Design review: a minibinder against an Embleya DUF222 protein

A tyrosine, set among glycines, threonines and leucines on an N-terminal helix, marked the site on this target, a DUF222 domain-containing protein from Embleya (possibly one domain of it). The binder was a three-helix design of 71 residues. All structures and binding effects described here, however plausible, were predictions rather than measurements.

Target sequence: MKIGRLTYSVTLVEGLVLSELSRLTGLPPGLRARKLAGRSAGAIGKALQDPGNIGHVTEPAVREWLRVAGEELAAVARLSQALLHARPAEAGEEPRLHRWPVEAGESFDITHEWLDTAQSTVDDAIRQVDRSRVPSRV

Starting binder: MDEELLRRLIKSSPFIAEHMLKRLKEQLKFAEKWKKESKNEENKKEIKILVKQLKNFIKSFEKIEKEVKKE

Co-folded model of the target and the binder:
């Protein structure tokens, strides 16, 4: 089922980010993997994009990875949030799920096509976060 | 499913494996709540499939954890 695969893939992005954070040195306390572990994709992404954290990082390769990982994880978090607020179709509606947007009062349908696009986004996030990793010293 | 990536992440640190398993279990709890609250029988069938899928992912994750521990 596409929803379950998407959920699992989101967890892979979270793990990949935490793994890289645990490997990197010179990070401020707000970016320590142990401090971020157990938190949602949104919370981790917010920490990666926080100027108060980024401002303490001087190594260019690490700054670039933080930028990439933060952007990708924020995108992934928005997709995960949509699934968490999904509701079943009501009586008389087509059987499907849709998101209830809190701020806008709008809803949208979680369609087959939406799930395919979401899965592609998460797959790309995995590739981008992994590809931009800071090389280990050899 | 990218099993090699998963094994790499589990091997990297016990707390990362713990994080990932916790997140999967949270999604299962959400899906089970969703199953209980659904009034549409067709949606309920789809949600039951999701619950089973998530349970299988958790089982597979735990199996891989045990395999990694033996190494």
């Amino acid at each position: 089922m596409k929803i379950g695969r998407l959920t699992y893939s989101v967890t892979l992005v979270e793990g990949l980010v935490l793994s890289e954070l645990s490997r990197l040195t010179g990070l401020p306390p707000g970016l320590r993997a142990r401090k971020l572990a157990g938190r949602s994709a949104g919370a981790i992404g917010k920490a990666l994009q926080d100027p108060g954290n980024i401002g303490h990082v001087t190594e260019p390769a690490v700054r670039e990875w933080l930028r990439v990982a933060g952007e990708e994880l924020a995108a992934v978090a928005r997709l995960s949030q949509a699934l968490l607020h999904a509701r079943p179709a009501e009586a008389g509606e087509e059987p499907r799920l849709h998101r209830w947007p809190v701020e806008a009062g709008e809803s949208f349908d979680i369609t087959h096509e939406w799930l395919d696009t979401a899965q592609s986004t998460v797959d790309d996030a995995i590739r981008q976060v992994d590809r931009s990793r800071v090389p280990s010293r050899v | 499913m990218d099993e090699e990536l998963l094994r790499r992440l589990i091997k990297s640190s016990p707390f990362i494996a713990e994080h990932m398993l916790k997140r999967l279990k949270e999604q299962l709890k959400f899906a089970e709540k969703w199953k209980k609250e659904s009034k549409n029988e067709e949606n309920k069938k789809e949600i039951k499939i999701l619950v089973k899928q998530l349970k299988n992912f958790i089982k597979s994750f735990e199996k891989i954890e045990k395999e990694v521990k033996k190494e």

Each candidate was made by editing the baseline, the best binder up to that point, and was compared with it. Edits were carried forward only where stated.

1. Leu6→Ala, Leu9→Ile, His19→Gln and Met20→Phe spanned two binder helices. His19 had hydrogen-bonded to target Glu14 and the Gly38 backbone, while Leu9 and Met20 lay against target Gly15. The predicted effect on binding was detrimental. Gln19 made neither hydrogen bond, and Phe20 traded target Gly15 for Tyr8. Losing the histidine's bonds plausibly contributed, though no edit was isolated.

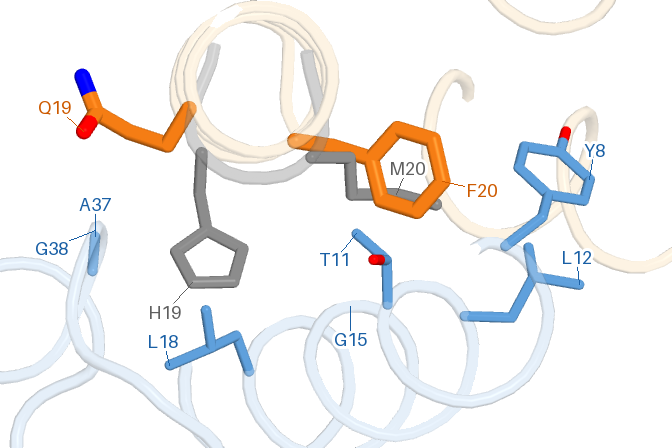
His19→Gln and Met20→Phe near target Tyr8, Gly15, Ala37 and Gly38, with old side chains gray, new ones orange and target residues blue. Only one of the repeated predictions is pictured each time, with dashes for its possible hydrogen bonds; the text follows the consensus of the predictions, so the two can differ.

2. Leu9→Gly, Leu24→Ile, Gln27→Pro and Gln53→Glu replaced residues that touched target Gly15, Tyr8, Thr7 and Met1, respectively. With these edits, predicted binding was severely compromised. Gly9 made no steady contact, Ile24 left target Tyr8, and Glu53 lost a hydrogen bond to the target Met1 backbone. Glycine and proline may also have destabilized their helices.

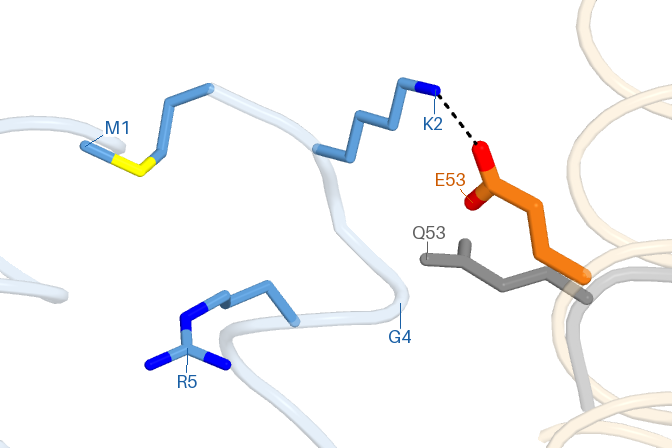
Gln53→Glu beside target Met1, Lys2, Gly4 and Arg5.

3. Ser12→Lys and Gln53→Leu replaced a serine that grazed target Ser19 and the glutamine bonded to target Met1. Versus the baseline, this candidate was predicted to be much the weaker binder. Leu53 kept its packing but could not form the hydrogen bond, and Lys12 brought a positive charge near target Arg23. Either could have been costly.

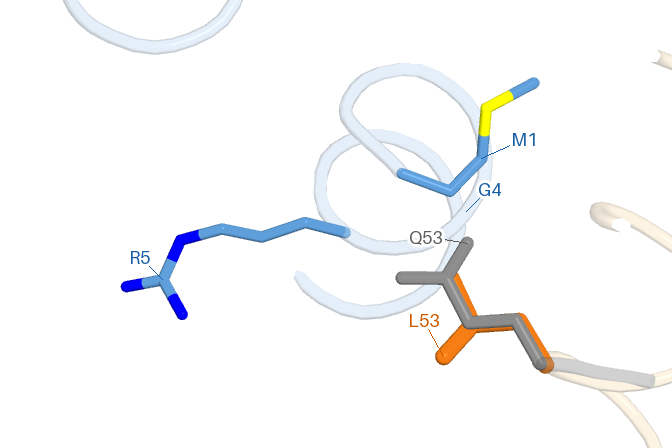
Gln53→Leu beside target Met1, Gly4 and Arg5.

4. Ile16→Val and Arg23→Met changed the second helix, where Ile16 rested on target Gly15, Leu18 and Ser19, and Arg23 formed a salt bridge with target Glu14. The computed read was a gain in affinity. Val16 kept the same partners, Met23 only brushed the surface, and binder Ser12 gained a hydrogen bond to target Ser19. The smaller side chains may have let the helices settle better, offsetting the lost salt bridge. Both edits entered the baseline.

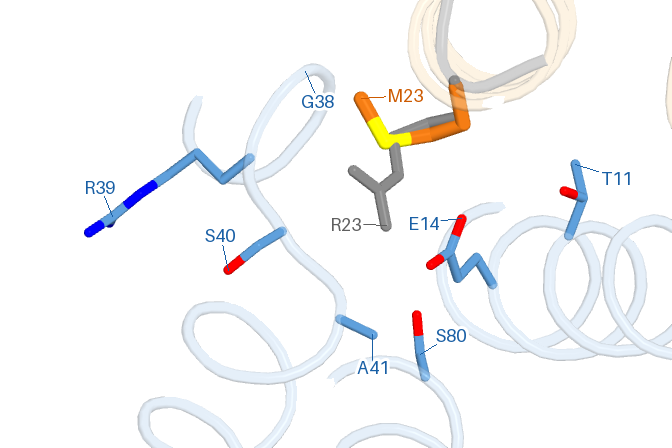
Arg23→Met near target Thr11, Glu14, Gly38, Arg39 and Ser40.

5. Ile47→Leu and Gln53→Glu altered third-helix residues that touched target Pro88 and target Met1 and Gly4, respectively. Incorporating them was expected to reduce affinity. Leu47 kept its contact, while Glu53 retained the backbone hydrogen bond but slipped off target Gly4. A charged group perhaps suited this spot less well than a neutral amide.

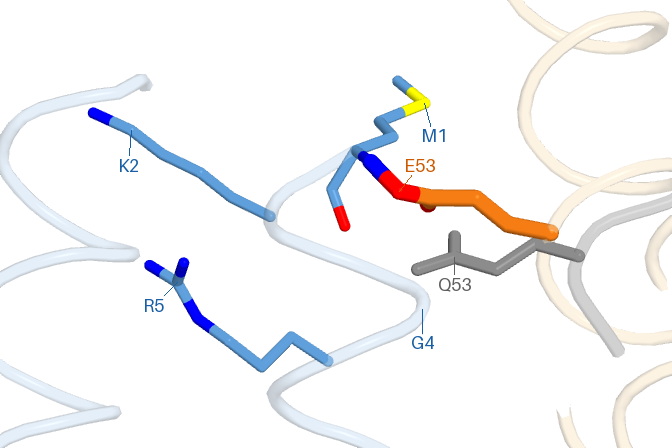
Gln53→Glu with target Met1, Lys2, Gly4 and Arg5.

6. Arg8→Gln and Glu42→Thr replaced an arginine salt-bridged to target Asp130 and a glutamate resting on target Pro95. The edits rendered the binder less potent in predicted binding. Neither new residue held a steady contact. The missing salt bridge was a likely cost, even though the arginine had also sat near the like-charged target Arg133.

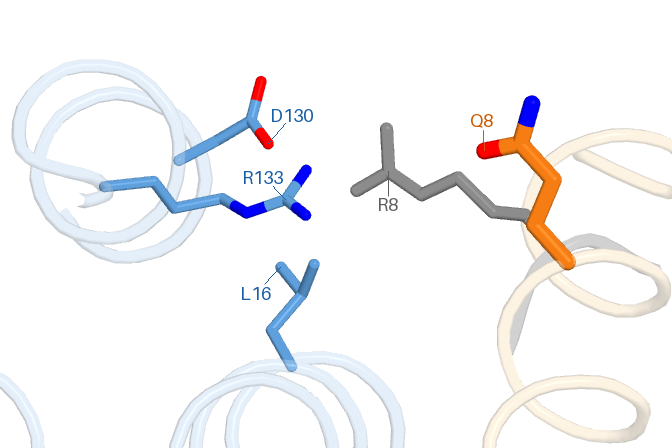
Arg8→Gln near target Leu16, Asp130 and Arg133.

7. Met23→Lys and Asn43→Leu changed residues that lightly touched the target around Glu14 and Pro88, respectively. The modelled effect on binding was about neutral. Lys23 hydrogen-bonded to the target Arg39 backbone, and Leu43 settled against target Pro88, Ala89, Pro95 and Arg96. Packing lost by binder His19 and Ile47 may have cancelled these gains, and the baseline stood.

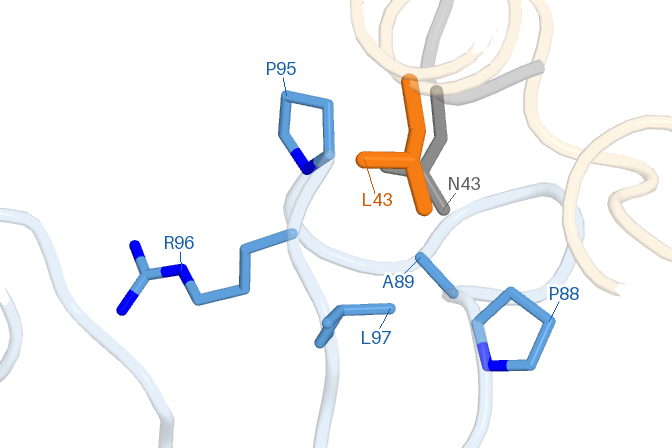
Asn43→Leu near target Pro88, Ala89, Pro95 and Arg96.

8. Phe15→Glu and Phe57→Asn removed two aromatic rings, one on target Arg34 and the other on target Gly4 and Tyr8. With these edits, predicted binding was improved. Glu15 lay against target Ala33 and Ala37, Asn57 stayed on target Tyr8, and binder Gln27 gained hydrogen bonds to target Thr7 and Thr11. Shedding bulk may have allowed those bonds to form. Both edits were carried forward.

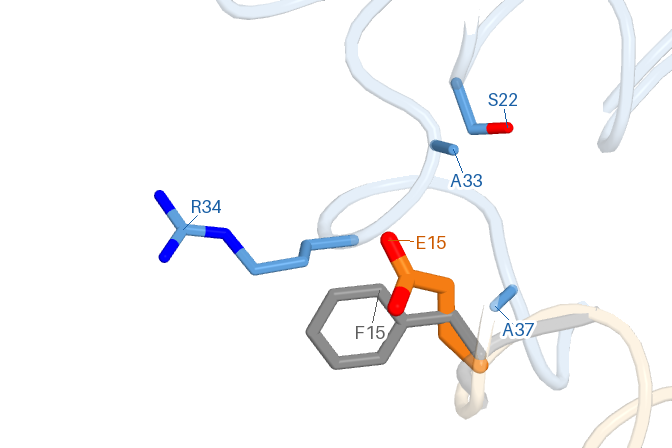
Phe15→Glu near target Ser22, Ala33, Arg34 and Ala37.

9. Arg8→Tyr and Gln27→Glu replaced the partner of target Asp130 and the amide bonded to target Thr7 and Thr11. Against the baseline, this candidate was modelled as a far weaker binder. Tyr8 hydrogen-bonded to target Arg133, but the salt bridge was gone, and Glu27 made none of the glutamine's hydrogen bonds. Glutamate's inability to donate such bonds probably mattered.

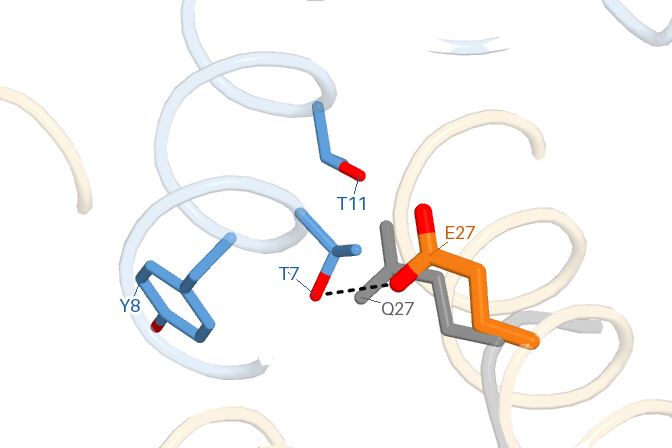
Gln27→Glu beside target Thr7, Tyr8 and Thr11.

10. Leu9→Tyr and Glu42→Asp changed the leucine on target Gly15 and Leu16 and the glutamate on target Pro95. The computed read was a large loss in affinity. Tyr9 additionally reached target Leu12 and Ser19, but Asp42 disengaged, and binder Leu5 and Glu15 lost packing. The large ring may have propped its neighbors away from the target.

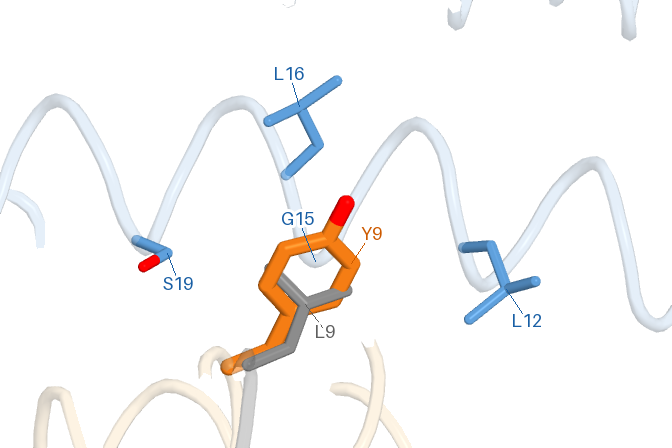
Leu9→Tyr beside target Leu12, Gly15, Leu16 and Ser19.

11. His19→Leu and Gln27→Met put hydrophobic side chains in place of those hydrogen-bonded to target Glu14 and Gly38, and to target Thr7 and Thr11. Incorporating them was predicted to reduce affinity sharply. The binder could not be placed reliably, so its new contacts were unknown. Removing both polar anchors was a plausible cause.

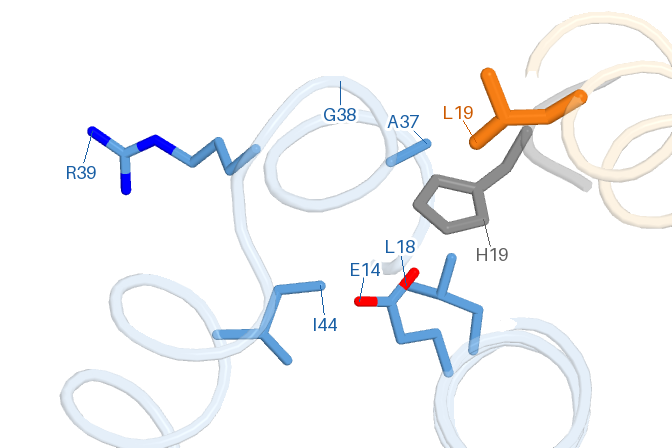
His19→Leu with target Glu14, Leu18, Ala37 and Gly38.

12. Leu9→Ala, Glu42→Phe, Glu46→Ile and Ile47→Leu came together. Leu9 had covered target Gly15 and Leu16, Glu42 had touched target Pro95, and the other two only skimmed the surface. The edits rendered the binder more potent in predicted binding. Ala9 sat on target Gly15, binder Leu5 and Leu6 gained packing on target Leu12, and the other new residues made little or no contact. Alanine may have let the first helix approach more closely, though its share was not isolated. All four edits joined the baseline.

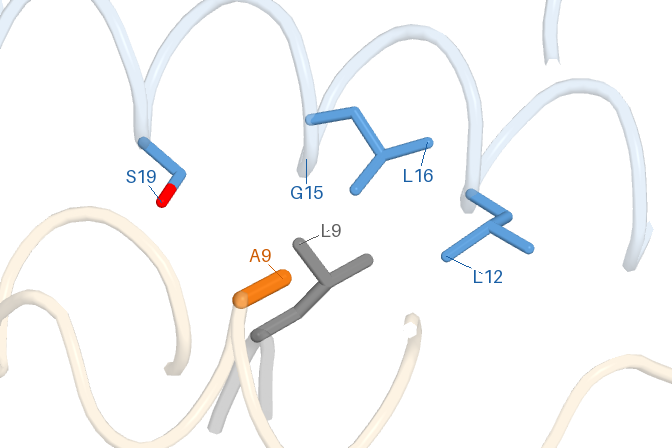
Leu9→Ala beside target Leu12, Gly15, Leu16 and Ser19.

13. Asn43→Val and Leu50→Tyr replaced an asparagine grazing target Pro88 and a leucine on target Met1 and Ile3. The predicted effect on binding was detrimental. Val43 packed against target Pro88, and Tyr50 shifted to target Ile3 and Gly4. Binder Gln27 and Trp34 lost hydrogen bonds to target Thr7 and Ala86, respectively, perhaps because the tyrosine crowded the interface.

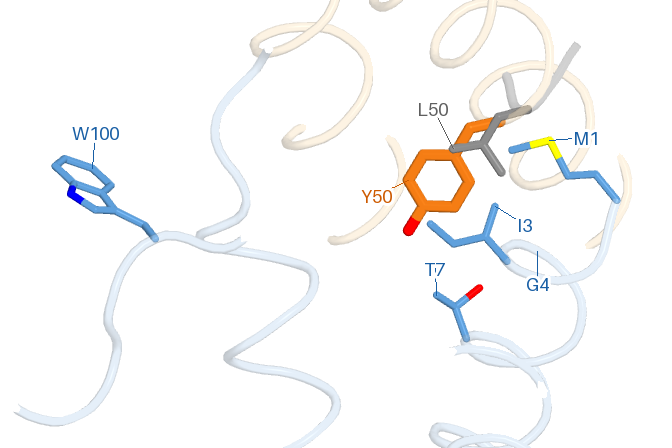
Leu50→Tyr near target Met1, Ile3, Gly4 and Thr7.

14. Met20→Thr, Lys22→Asn, Gln53→Tyr and Asn57→Leu replaced a methionine on target Thr11, Leu12 and Gly15, and three residues bonded to the target backbone at Gly38, Met1 and Gly4. With these edits, expected binding was badly compromised. No dependable bound arrangement emerged, so contacts could not explain the result, though giving up central packing and backbone bonds together may have been too much.

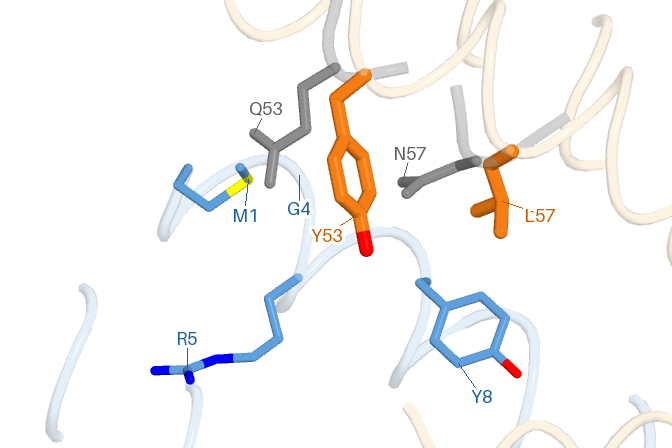
Gln53→Tyr and Asn57→Leu with target Met1, Gly4, Arg5 and Tyr8.

15. Leu6→Ala and Ser12→Gln changed the leucine on target Leu12 and the serine hydrogen-bonded to target Ser19. Versus the baseline, this candidate was predicted to be the weaker binder. Ala6 made only glancing contact, and Gln12 spread over target Ser19, Ser22 and Arg23 without the hydrogen bond. Binder Ala9 also left target Gly15, suggesting a poorer seat for the first helix.

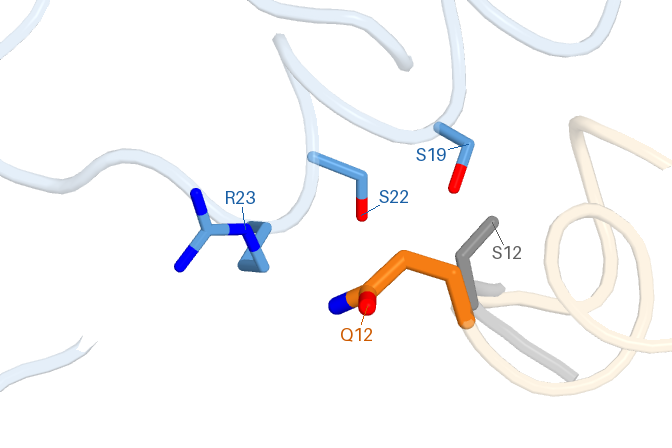
Ser12→Gln beside target Ser19, Ser22 and Arg23.

16. Leu5→Val, Leu6→Pro, Asn43→His and Ile46→Leu replaced two leucines on target Leu12 and two residues just reaching target Pro88 and Met1. The computed read was a steep loss in affinity. Val5 and Pro6 kept their partners and His43 added packing, but binder Phe61 left target Tyr8 and binder Trp34 lost its hydrogen bond. Proline may have distorted the first helix, a cost the contacts alone would not show.

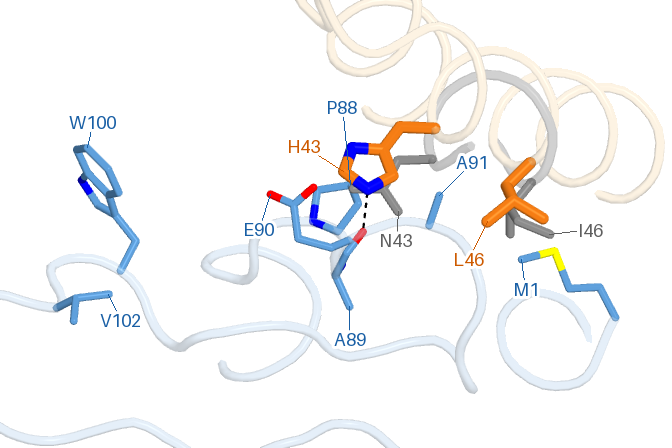
Asn43→His and Ile46→Leu near target Met1, Pro88, Ala89 and Trp100.

The best design was candidate 12, predicted to bind far better than the start, with a confidently modelled interface. It carried Leu9→Ala, Phe15→Glu, Ile16→Val, Arg23→Met, Glu42→Phe, Glu46→Ile, Ile47→Leu and Phe57→Asn.

Final binder: MDEELLRRAIKSSPEVAEHMLKMLKEQLKFAEKWKKESKNEFNKKILKILVKQLKNNIKSFEKIEKEVKKE

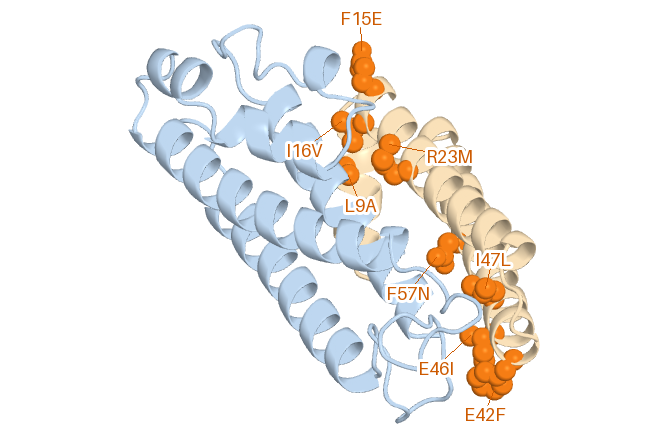
The final complex, with the target pale blue, the binder pale orange and side chains that differ from the start as orange spheres.

Because edits always came in groups, the preferences at single positions remained inferences. The predictions favored a close hydrophobic fit along the target's first helix: compact binder Ala9 and Val16 over target Gly15, with binder Leu5, Leu6, Met20 and Leu24 covering target Tyr8, Thr11, Leu12 and Leu16.

Around that core, they favored specific polar partners. Binder His19 bonded to target Glu14 and Gly38, binder Gln27 to target Thr7 and Thr11, and the amides of binder Gln53 and Asn57 to the target's N-terminal backbone. The small binder Ser12 met target Ser19, while binder Arg8 and Glu15 formed salt bridges with target Asp130 and Arg34, respectively.

Extra packing near target Pro88 brought no evident benefit. The predictions disfavored candidates with proline in a binder helix, bulkier side chains at binder positions 9, 12 or 50, or replacements for binder Arg8, His19, Met20, Gln27 or Gln53.